# Designing a minibinder against a Cellvibrionales MarR-type protein

A tyrosine at the end of a helix, with an aspartate beside it, is the landmark of this site on the target, an HTH marR-type domain-containing protein from Cellvibrionales. Nothing here was measured: the structures were predicted, and every binding outcome was inferred from them.

Target sequence: MARTNKRAKDNITEEAFQKLLDSPPPASLLPLTLNAFYWVDDSLQNLLKKNGWPNITRLQSQVLTCIDYGLIRTADIARHGGVSRQVVNRSVNELVNLGFLELTPDPDDKRAKVIEPTEEGKRIVLCALESLNEIEKVLAERIGADKLKLLRDILEMPRGAPLE

Starting binder, 88 residues: SEKEIWRKKRKILRELFDNPDLTVEEIEEKFLEFVELVKGDLDDEDAEKLEELAADELARIKEKGAGNRFGWIQAANRIYRFYFRAQQ

Computed backbone of the complex, before any changes:
């Protein structure tokens, strides 16, 4: 940061900023959970690559996860992921082009189409889930199995609706 | 067949996501029905291993609170993944 020529007004702001840098507050949960997610995701991509799979984007991974949870329409995936239908459609098309997904008639409503995994899509998802198990084993070795179990138990607790 | 099994799993999970009024008894019934469908498509050795997996999943779910639908989603996916792996 370029140091500006300080006026009395600038000095008050600069002092407050410098105090924050010298004695930062404890990290909030938002960056902590985000950094944990990035670590897991980076590890997952490395293991997928090691097993001969292409790198996939975080949004593509979210789409595959949603399908694994039974969300087979783009509207449902968009609502779950908090993103637009257009963004989901683009990611679904990318996964179709990679050979991991296909659009098929809904067997319960032939007027609609649903997203289904291909055989390769099922294989990359299986590999991803096995990789996640391995990642958790390694994490348990690094931080302690009891601490990882406690973390899992806490994260599984109901949180209620998001604050309004 | 594998398509039928995947589709059955999808139906159960979709209903857990969409229908907050399902009772634990209804969810367990659907889960056990799914397990029986999968067993019917496995050889005897894999069917026996699947029964053990299903019993372990039920015990885990009941220990953590059977009202937590996330546990049932995980269990159904673990049953399917065992089946898919056995078919490879």
């Amino acid at each position: 940061m370029a140091r500006t020529n300080k006026r009395a007004k600038d000095n008050i702001t600069e002092e407050a900023f410098q105090k924050l840098l010298d004695s930062p507050p404890p990290a909030s949960l938002l960056p902590l959970t985000l950094n944990a997610f990035y670590w897991v995701d980076d590890s997952l991509q490395n293991l997928l690559k090691k097993n001969g799979w292409p790198n996939i984007t975080r949004l593509q991974s979210q789409v595959l996860t949603c399908i694994d949870y039974g969300l087979i329409r783009t509207a449902d995936i968009a609502r779950h992921g908090g993103v637009s239908r257009q963004v989901v459609n683009r990611s679904v098309n990318e996964l179709v082009n990679l050979g991991f997904l296909e659009l098929t008639p809904d067997p319960d409503d032939k007027r609609a189409k649903v997203i289904e995994p291909t055989e390769e899509g099922k294989r990359i998802v299986l590999c991803a889930l096995e990789s996640l198990n391995e990642i958790e084993k390694v994490l348990a070795e690094r931080i302690g199995a009891d601490k990882l179990k406690l973390l899992r138990d806490i994260l599984e607790m109901p949180r209620g609706a998001p604050l309004e | 067949s594998e398509k039928e099994i995947w589709r059955k799993k999808r139906k159960i999970l979709r209903e857990l996501f969409d229908n907050p009024d399902l009772t634990v008894e209804e969810i367990e019934e659907k889960f056990l029905e799914f397990v029986e469908l999968v067993k019917g498509d496995l050889d005897d050795e894999d069917a026996e291993k699947l029964e053990e997996l299903a019993a372990d999943e039920l015990a885990r779910i009941k220990e953590k609170g059977a009202g937590n639908r996330f546990g049932w989603i995980q269990a159904a996916n673990r049953i399917y993944r065992f089946y898919f792996r056995a078919q490879q």

The binder initially met the target with helices 1 and 4, gathering Leu13, Phe70 and Ile73 around target Tyr69. Each design was made from, and compared with, the best one so far, called the baseline. All mutations were in the binder.

## 1. F84I

Phe84, on binder helix 4, rested against target Lys122, Arg123 and Leu126. Predicted binding after F84I was reduced. No reliable pose emerged; isoleucine's beta branching may have suited this helical position poorly.

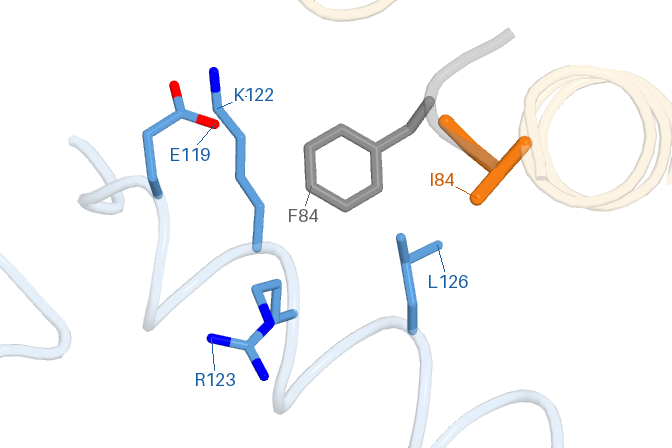
F84I near target Lys122, Arg123 and Leu126, with the old side chain gray, the new one orange and target residues blue. Only one of the repeated predictions is pictured each time, with dashes for its possible hydrogen bonds; a bond that most other predictions lack is treated as absent in the text.

## 2. W6Y/R7V

On binder helix 1, Trp6 lay against target Glu116, Pro117 and Lys122, while Arg7 had no consistent partner. With W6Y/R7V, affinity was expected to hold about steady, and the baseline stayed. Tyr6 still reached target Pro117 and Lys122, suggesting that another polar aromatic could serve, although binder Lys9 lost its salt bridge to target Asp68.

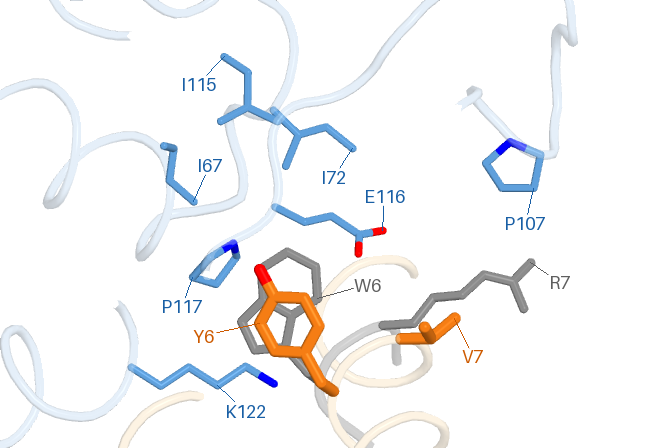
W6Y/R7V near target Glu116, Pro117 and Lys122.

## 3. Y80M

Tyr80, on binder helix 4, only grazed target Lys122. The prediction for Y80M was a setback. The complex could not be modelled confidently, which so marginal a contact does not explain.

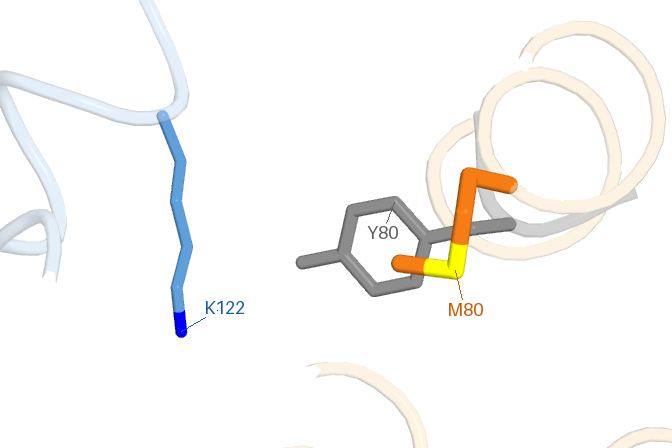
Y80M beside target Lys122.

## 4. K9D/R10I

On binder helix 1, Lys9 formed a salt bridge with target Asp68, while Arg10 paired with target Glu116 and touched Ile72. With K9D/R10I, predicted association was strongly disfavored relative to the baseline. There was no dependable pose. Placing an aspartate opposite target Asp68 plausibly turned attraction into repulsion, though this design could not separate the two mutations.

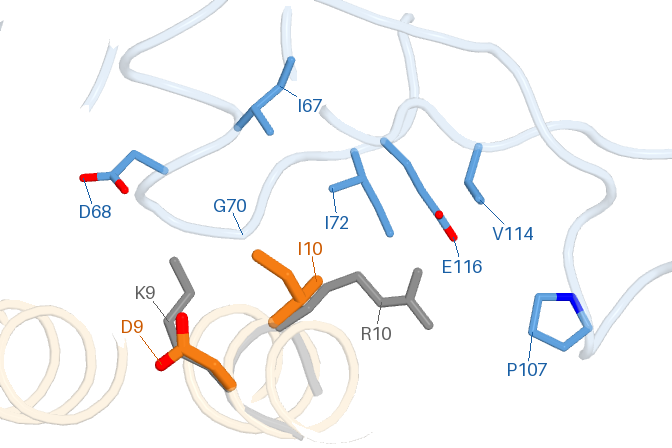
K9D/R10I near target Asp68, Ile72 and Glu116.

## 5. R85H

Arg85, late in binder helix 4, leaned on target Leu126 and paired with Glu130. The computed effect of R85H on affinity was detrimental. No convincing pose was found; histidine, shorter and mostly neutral, probably could not replace the salt bridge.

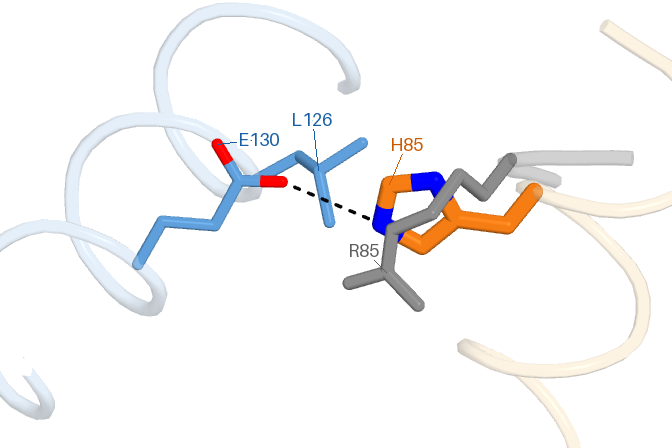
R85H near target Leu126 and Glu130.

## 6. I73R/F84L

Binder Ile73 touched target Tyr69, and binder Phe84 covered target Lys122, Arg123 and Leu126. As far as predicted binding went, I73R/F84L was severely detrimental. The binder could not be placed reliably. A charge at a hydrophobic contact may have been costly, but either mutation could have been responsible.

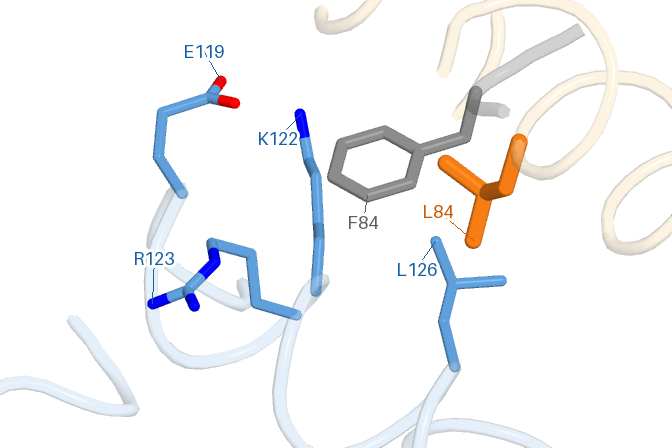
F84L near target Lys122, Arg123 and Leu126.

## 7. F17Y/N77R

Phe17 on binder helix 1 sat against target Leu71, and Asn77 on helix 4 hydrogen-bonded to the backbone of target Asp68. Predicted binding after F17Y/N77R improved, making this the baseline.

Tyr17 touched both target Leu71 and Tyr69. Arg77 lay against target Tyr69, hydrogen-bonded to it, and formed a salt bridge with Asp68, which binder Arg81 gave up. Binder Lys9 and Asn68 gained hydrogen bonds to the target backbone, and binder Gln74 gained one to Tyr69. Arginine's long, charged side chain seems suited to an acid beside an aromatic ring, although the credit belongs to the pair of mutations.

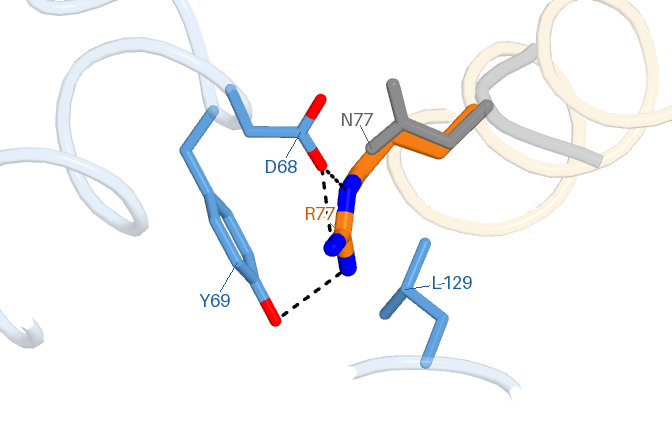
N77R near target Asp68, Tyr69 and Leu129.

## 8. R10S

Binder Arg10 contacted target Ile72 and formed a salt bridge with Glu116. With R10S, affinity was expected to rise, and the mutation was carried forward.

Ser10 merely brushed target Gly70 and Ile72. Binder Tyr17 left target Tyr69 for contact with Asp76 and a hydrogen bond to Arg79, while binder Arg77 lost its hydrogen bond to Tyr69. A small polar residue may have let helix 1 settle better against the target loop, outweighing the lost salt bridge.

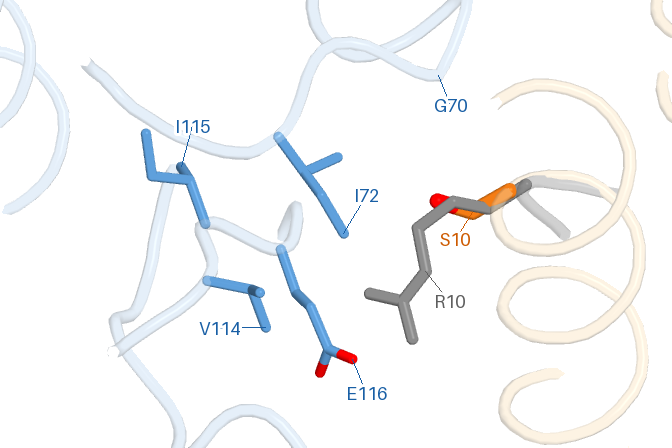
R10S near target Gly70, Ile72 and Glu116.

## 9. W6F/N68R

Binder Trp6 nestled among target Ile67, Glu116, Pro117 and Lys122, while Asn68, in a binder loop, lightly touched target Glu156 and Pro158. With W6F/N68R, modelled association was heavily disfavored relative to the baseline.

Phe6 kept only target Glu116 and Pro117. Arg68 hydrogen-bonded to the backbone of target Glu156 and met Pro158, while binder Tyr17 lost target Asp76 and Arg79. The smaller ring may have filled its site less well, though its effect was not isolated.

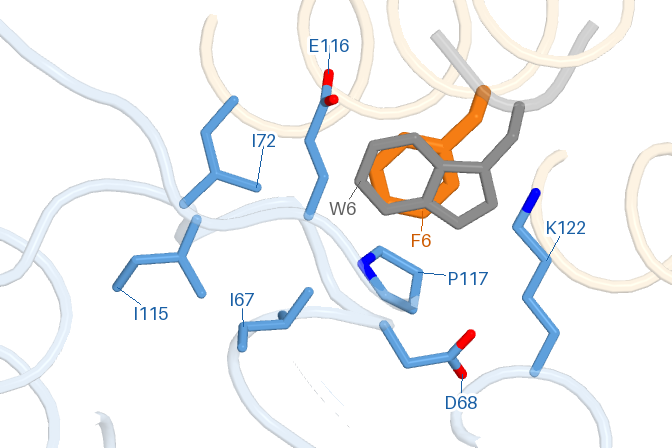
W6F near target Ile67, Glu116, Pro117 and Lys122.

## 10. E2D/F84S

Glu2, early in binder helix 1, touched and paired with target Lys122, close to the like-charged Glu119. Binder Phe84 still lay on target Lys122, Arg123 and Leu126. The prediction for E2D/F84S was an improvement, and both mutations joined the baseline.

Asp2 kept the salt bridge and the acidic neighbor. Ser84 touched only target Leu126, which binder Tyr80 now reached too, while binder Phe70 left target Tyr69. Removing the ring perhaps let helix 4 reseat, but neither mutation was tested alone.

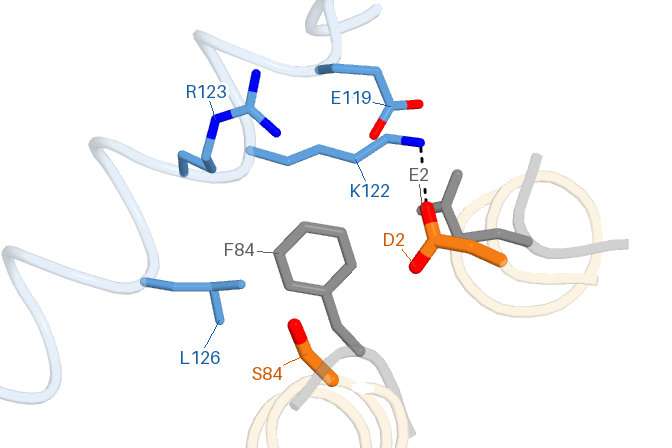
E2D/F84S near target Glu119, Lys122, Arg123 and Leu126.

## 11. R14D

Arg14, on binder helix 1, lay against target Ile72 and paired with Asp108, despite being close to target Arg73. Predicted binding after R14D was sharply reduced. No trustworthy pose remained. Arginine's reach and its attraction to target Asp108 probably mattered more than the nearby repulsion.

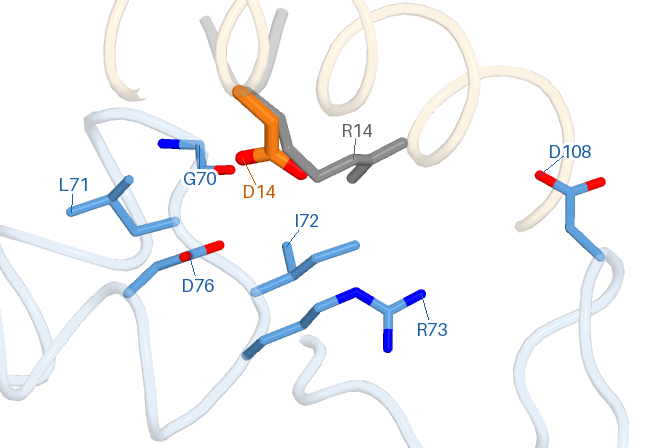
R14D near target Ile72, Arg73, Asp76 and Asp108.

## 12. Q88L

Gln88, the binder's last residue, had no lasting contact in this baseline. With Q88L, affinity was expected to fall steeply. Leu88 reached target Leu126, but contacts shifted along helix 1: binder Trp6 lost target Lys122, Arg14 lost target Ile72, and Tyr17 lost target Asp76. The new hydrophobic contact may have drawn the binder into a poorer overall position.

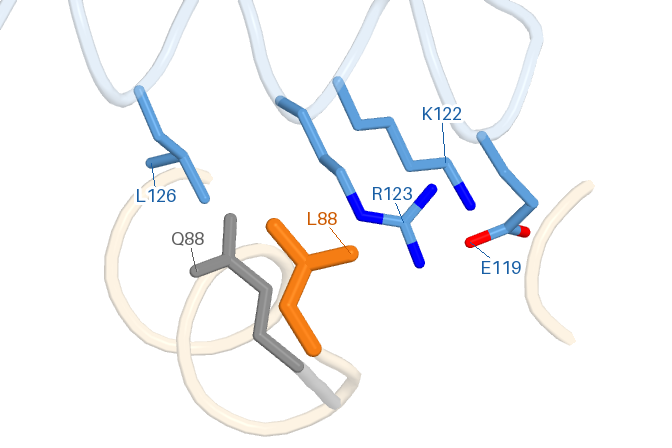
Q88L near target Arg123 and Leu126, with the old binder laid onto the new pose.

## 13. R7H/R81N

Binder Arg7 by now formed a salt bridge with target Glu116, and Arg81 on helix 4 stretched across target Leu126 and Leu129. As far as predicted binding went, R7H/R81N was a large loss.

His7 hydrogen-bonded to target Glu116 and touched Pro107, while Asn81 kept only target Leu129. Binder Lys3 picked up a salt bridge to Glu116. Less coverage of the leucines is a plausible cause, but helix 1 also lost contacts.

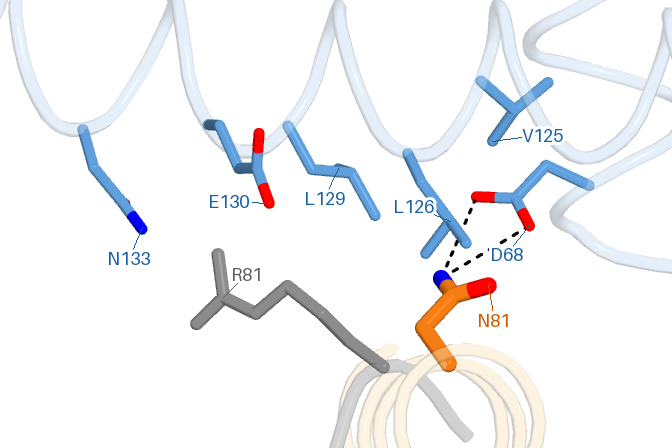
R81N near target Leu126 and Leu129.

## 14. R77H/R81E

Binder Arg77 paired with target Asp68 and lay against Tyr69 and Leu129, while binder Arg81 covered target Leu126 and Leu129. With R77H/R81E, affinity was expected to drop sharply.

His77 hydrogen-bonded to target Asp68 and kept Leu129 but lost Tyr69, as did binder Gln74. Glu81 scarcely reached target Leu126 and Asn133. Together, the mutations probably removed both useful positive charge and the long side chains that covered this surface.

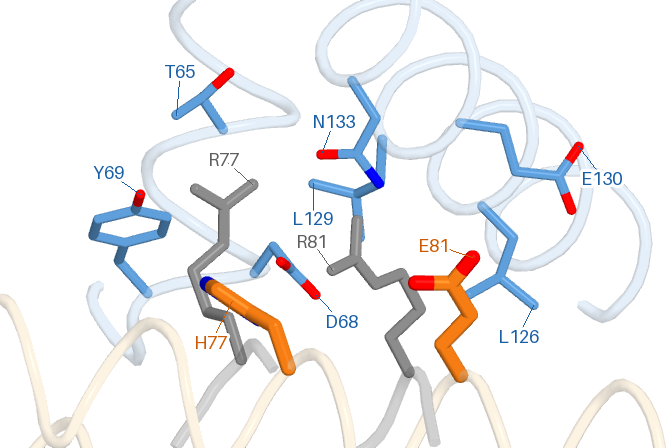
R77H/R81E near target Asp68, Tyr69, Leu126 and Leu129.

## 15. K9Q

Binder Lys9 held target Asp68 through a salt bridge and a hydrogen bond to its backbone. The prediction for K9Q was a major setback. No reliable pose was obtained. Glutamine can donate hydrogen bonds but is neutral, so this single mutation suggests that the positive charge mattered, consistent with K9D/R10I.

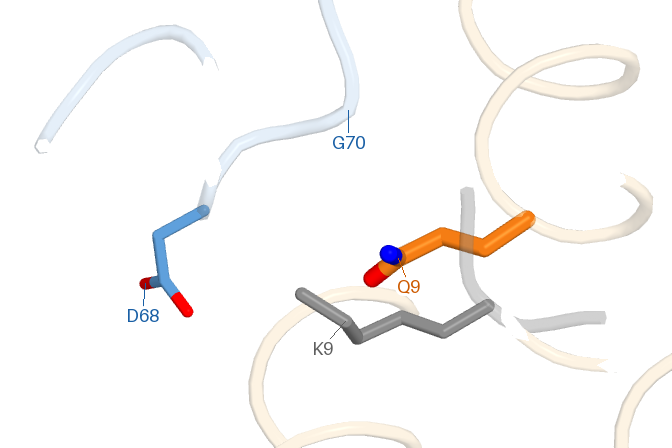
K9Q near target Asp68 and Gly70.

## 16. R7H/K9Q

Binder Arg7 and Lys9 paired with target Glu116 and Asp68, respectively. With R7H/K9Q, computed association was strongly disfavored relative to the baseline. Again the binder had no clear placement. K9Q alone had done likewise, so little could be inferred about His7.

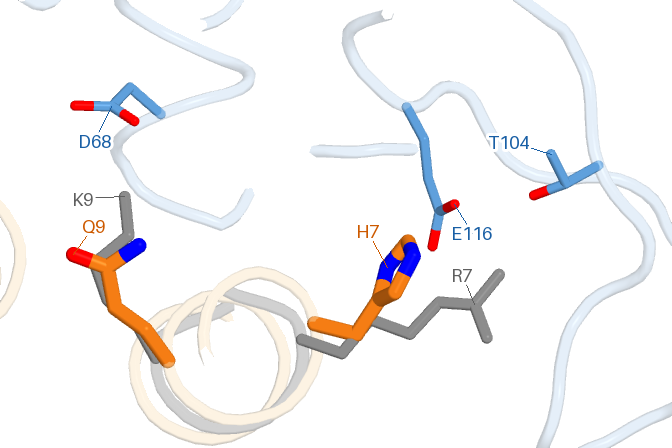
R7H/K9Q near target Asp68, Thr104 and Glu116, with the variant laid onto the earlier design's pose.

## 17. W6F/R7H

Binder Trp6 contacted target Ile67, Glu116, Pro117 and Lys122, and binder Arg7 paired with Glu116. The predicted effect of W6F/R7H on affinity was highly detrimental.

Phe6 gained target Ile72 but lost Lys122, and His7 hydrogen-bonded to target Glu116. Binder Arg14 lost target Ile72, and binder Tyr17 lost target Asp76 and Arg79, suggesting that helix 1 had shifted. Every design containing W6F or R7H fared badly, but neither was tried alone.

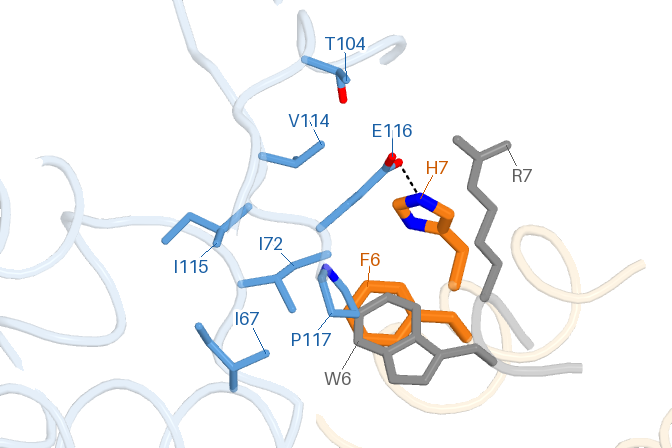
W6F/R7H near target Ile67, Ile72, Glu116 and Pro117.

## The best design and what the target wants

Design 10 was the best overall, carrying E2D/R10S/F17Y/N77R/F84S. It was predicted to bind far better than the start, with a confidently modelled interface.

Final sequence: SDKEIWRKKSKILRELYDNPDLTVEEIEEKFLEFVELVKGDLDDEDAEKLEELAADELARIKEKGAGNRFGWIQAARRIYRFYSRAQQ

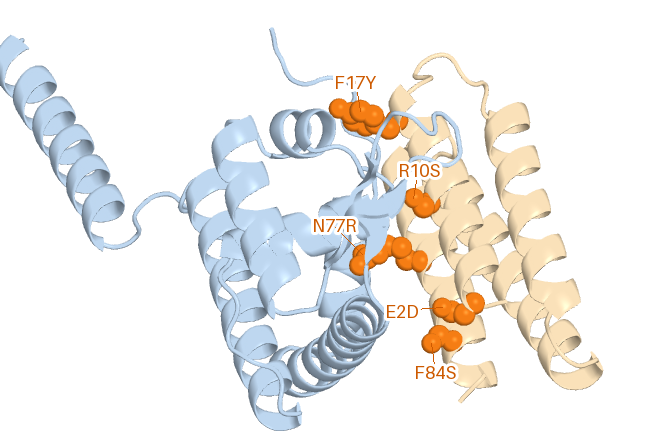
The final complex, with the target pale blue, the binder pale orange and side chains that differ from the start as orange spheres.

The predictions favor long, positive side chains at binder positions 9 and 77 to meet target Asp68, with binder Leu13, Ile73 and Gln74 around target Tyr69. They also favor arginines at binder positions 14 and 85, facing target Asp108 and Glu130. Single mutations support Lys9, Arg14 and Arg85 most directly, along with a small serine at 10 and tyrosine at 80.

On the less direct evidence of paired mutations, they favor a large aromatic such as tryptophan at 6 against target Pro117, tyrosine at 17 reaching target Arg79, and a long side chain at 81 across target Leu126 and Leu129. Aspartate at 2 and serine at 84 were favored together. Arginine at 7 paired with target Glu116 in the best design, though it was replaceable earlier.

The predictions argue against neutralizing or reversing the charges that face target Asp68, Asp108 and Glu130, and against isoleucine at 84 or leucine at 88. They do not reward every added contact: giving up a salt bridge at 10 improved predicted binding, while gaining a hydrophobic contact at 88 greatly weakened it.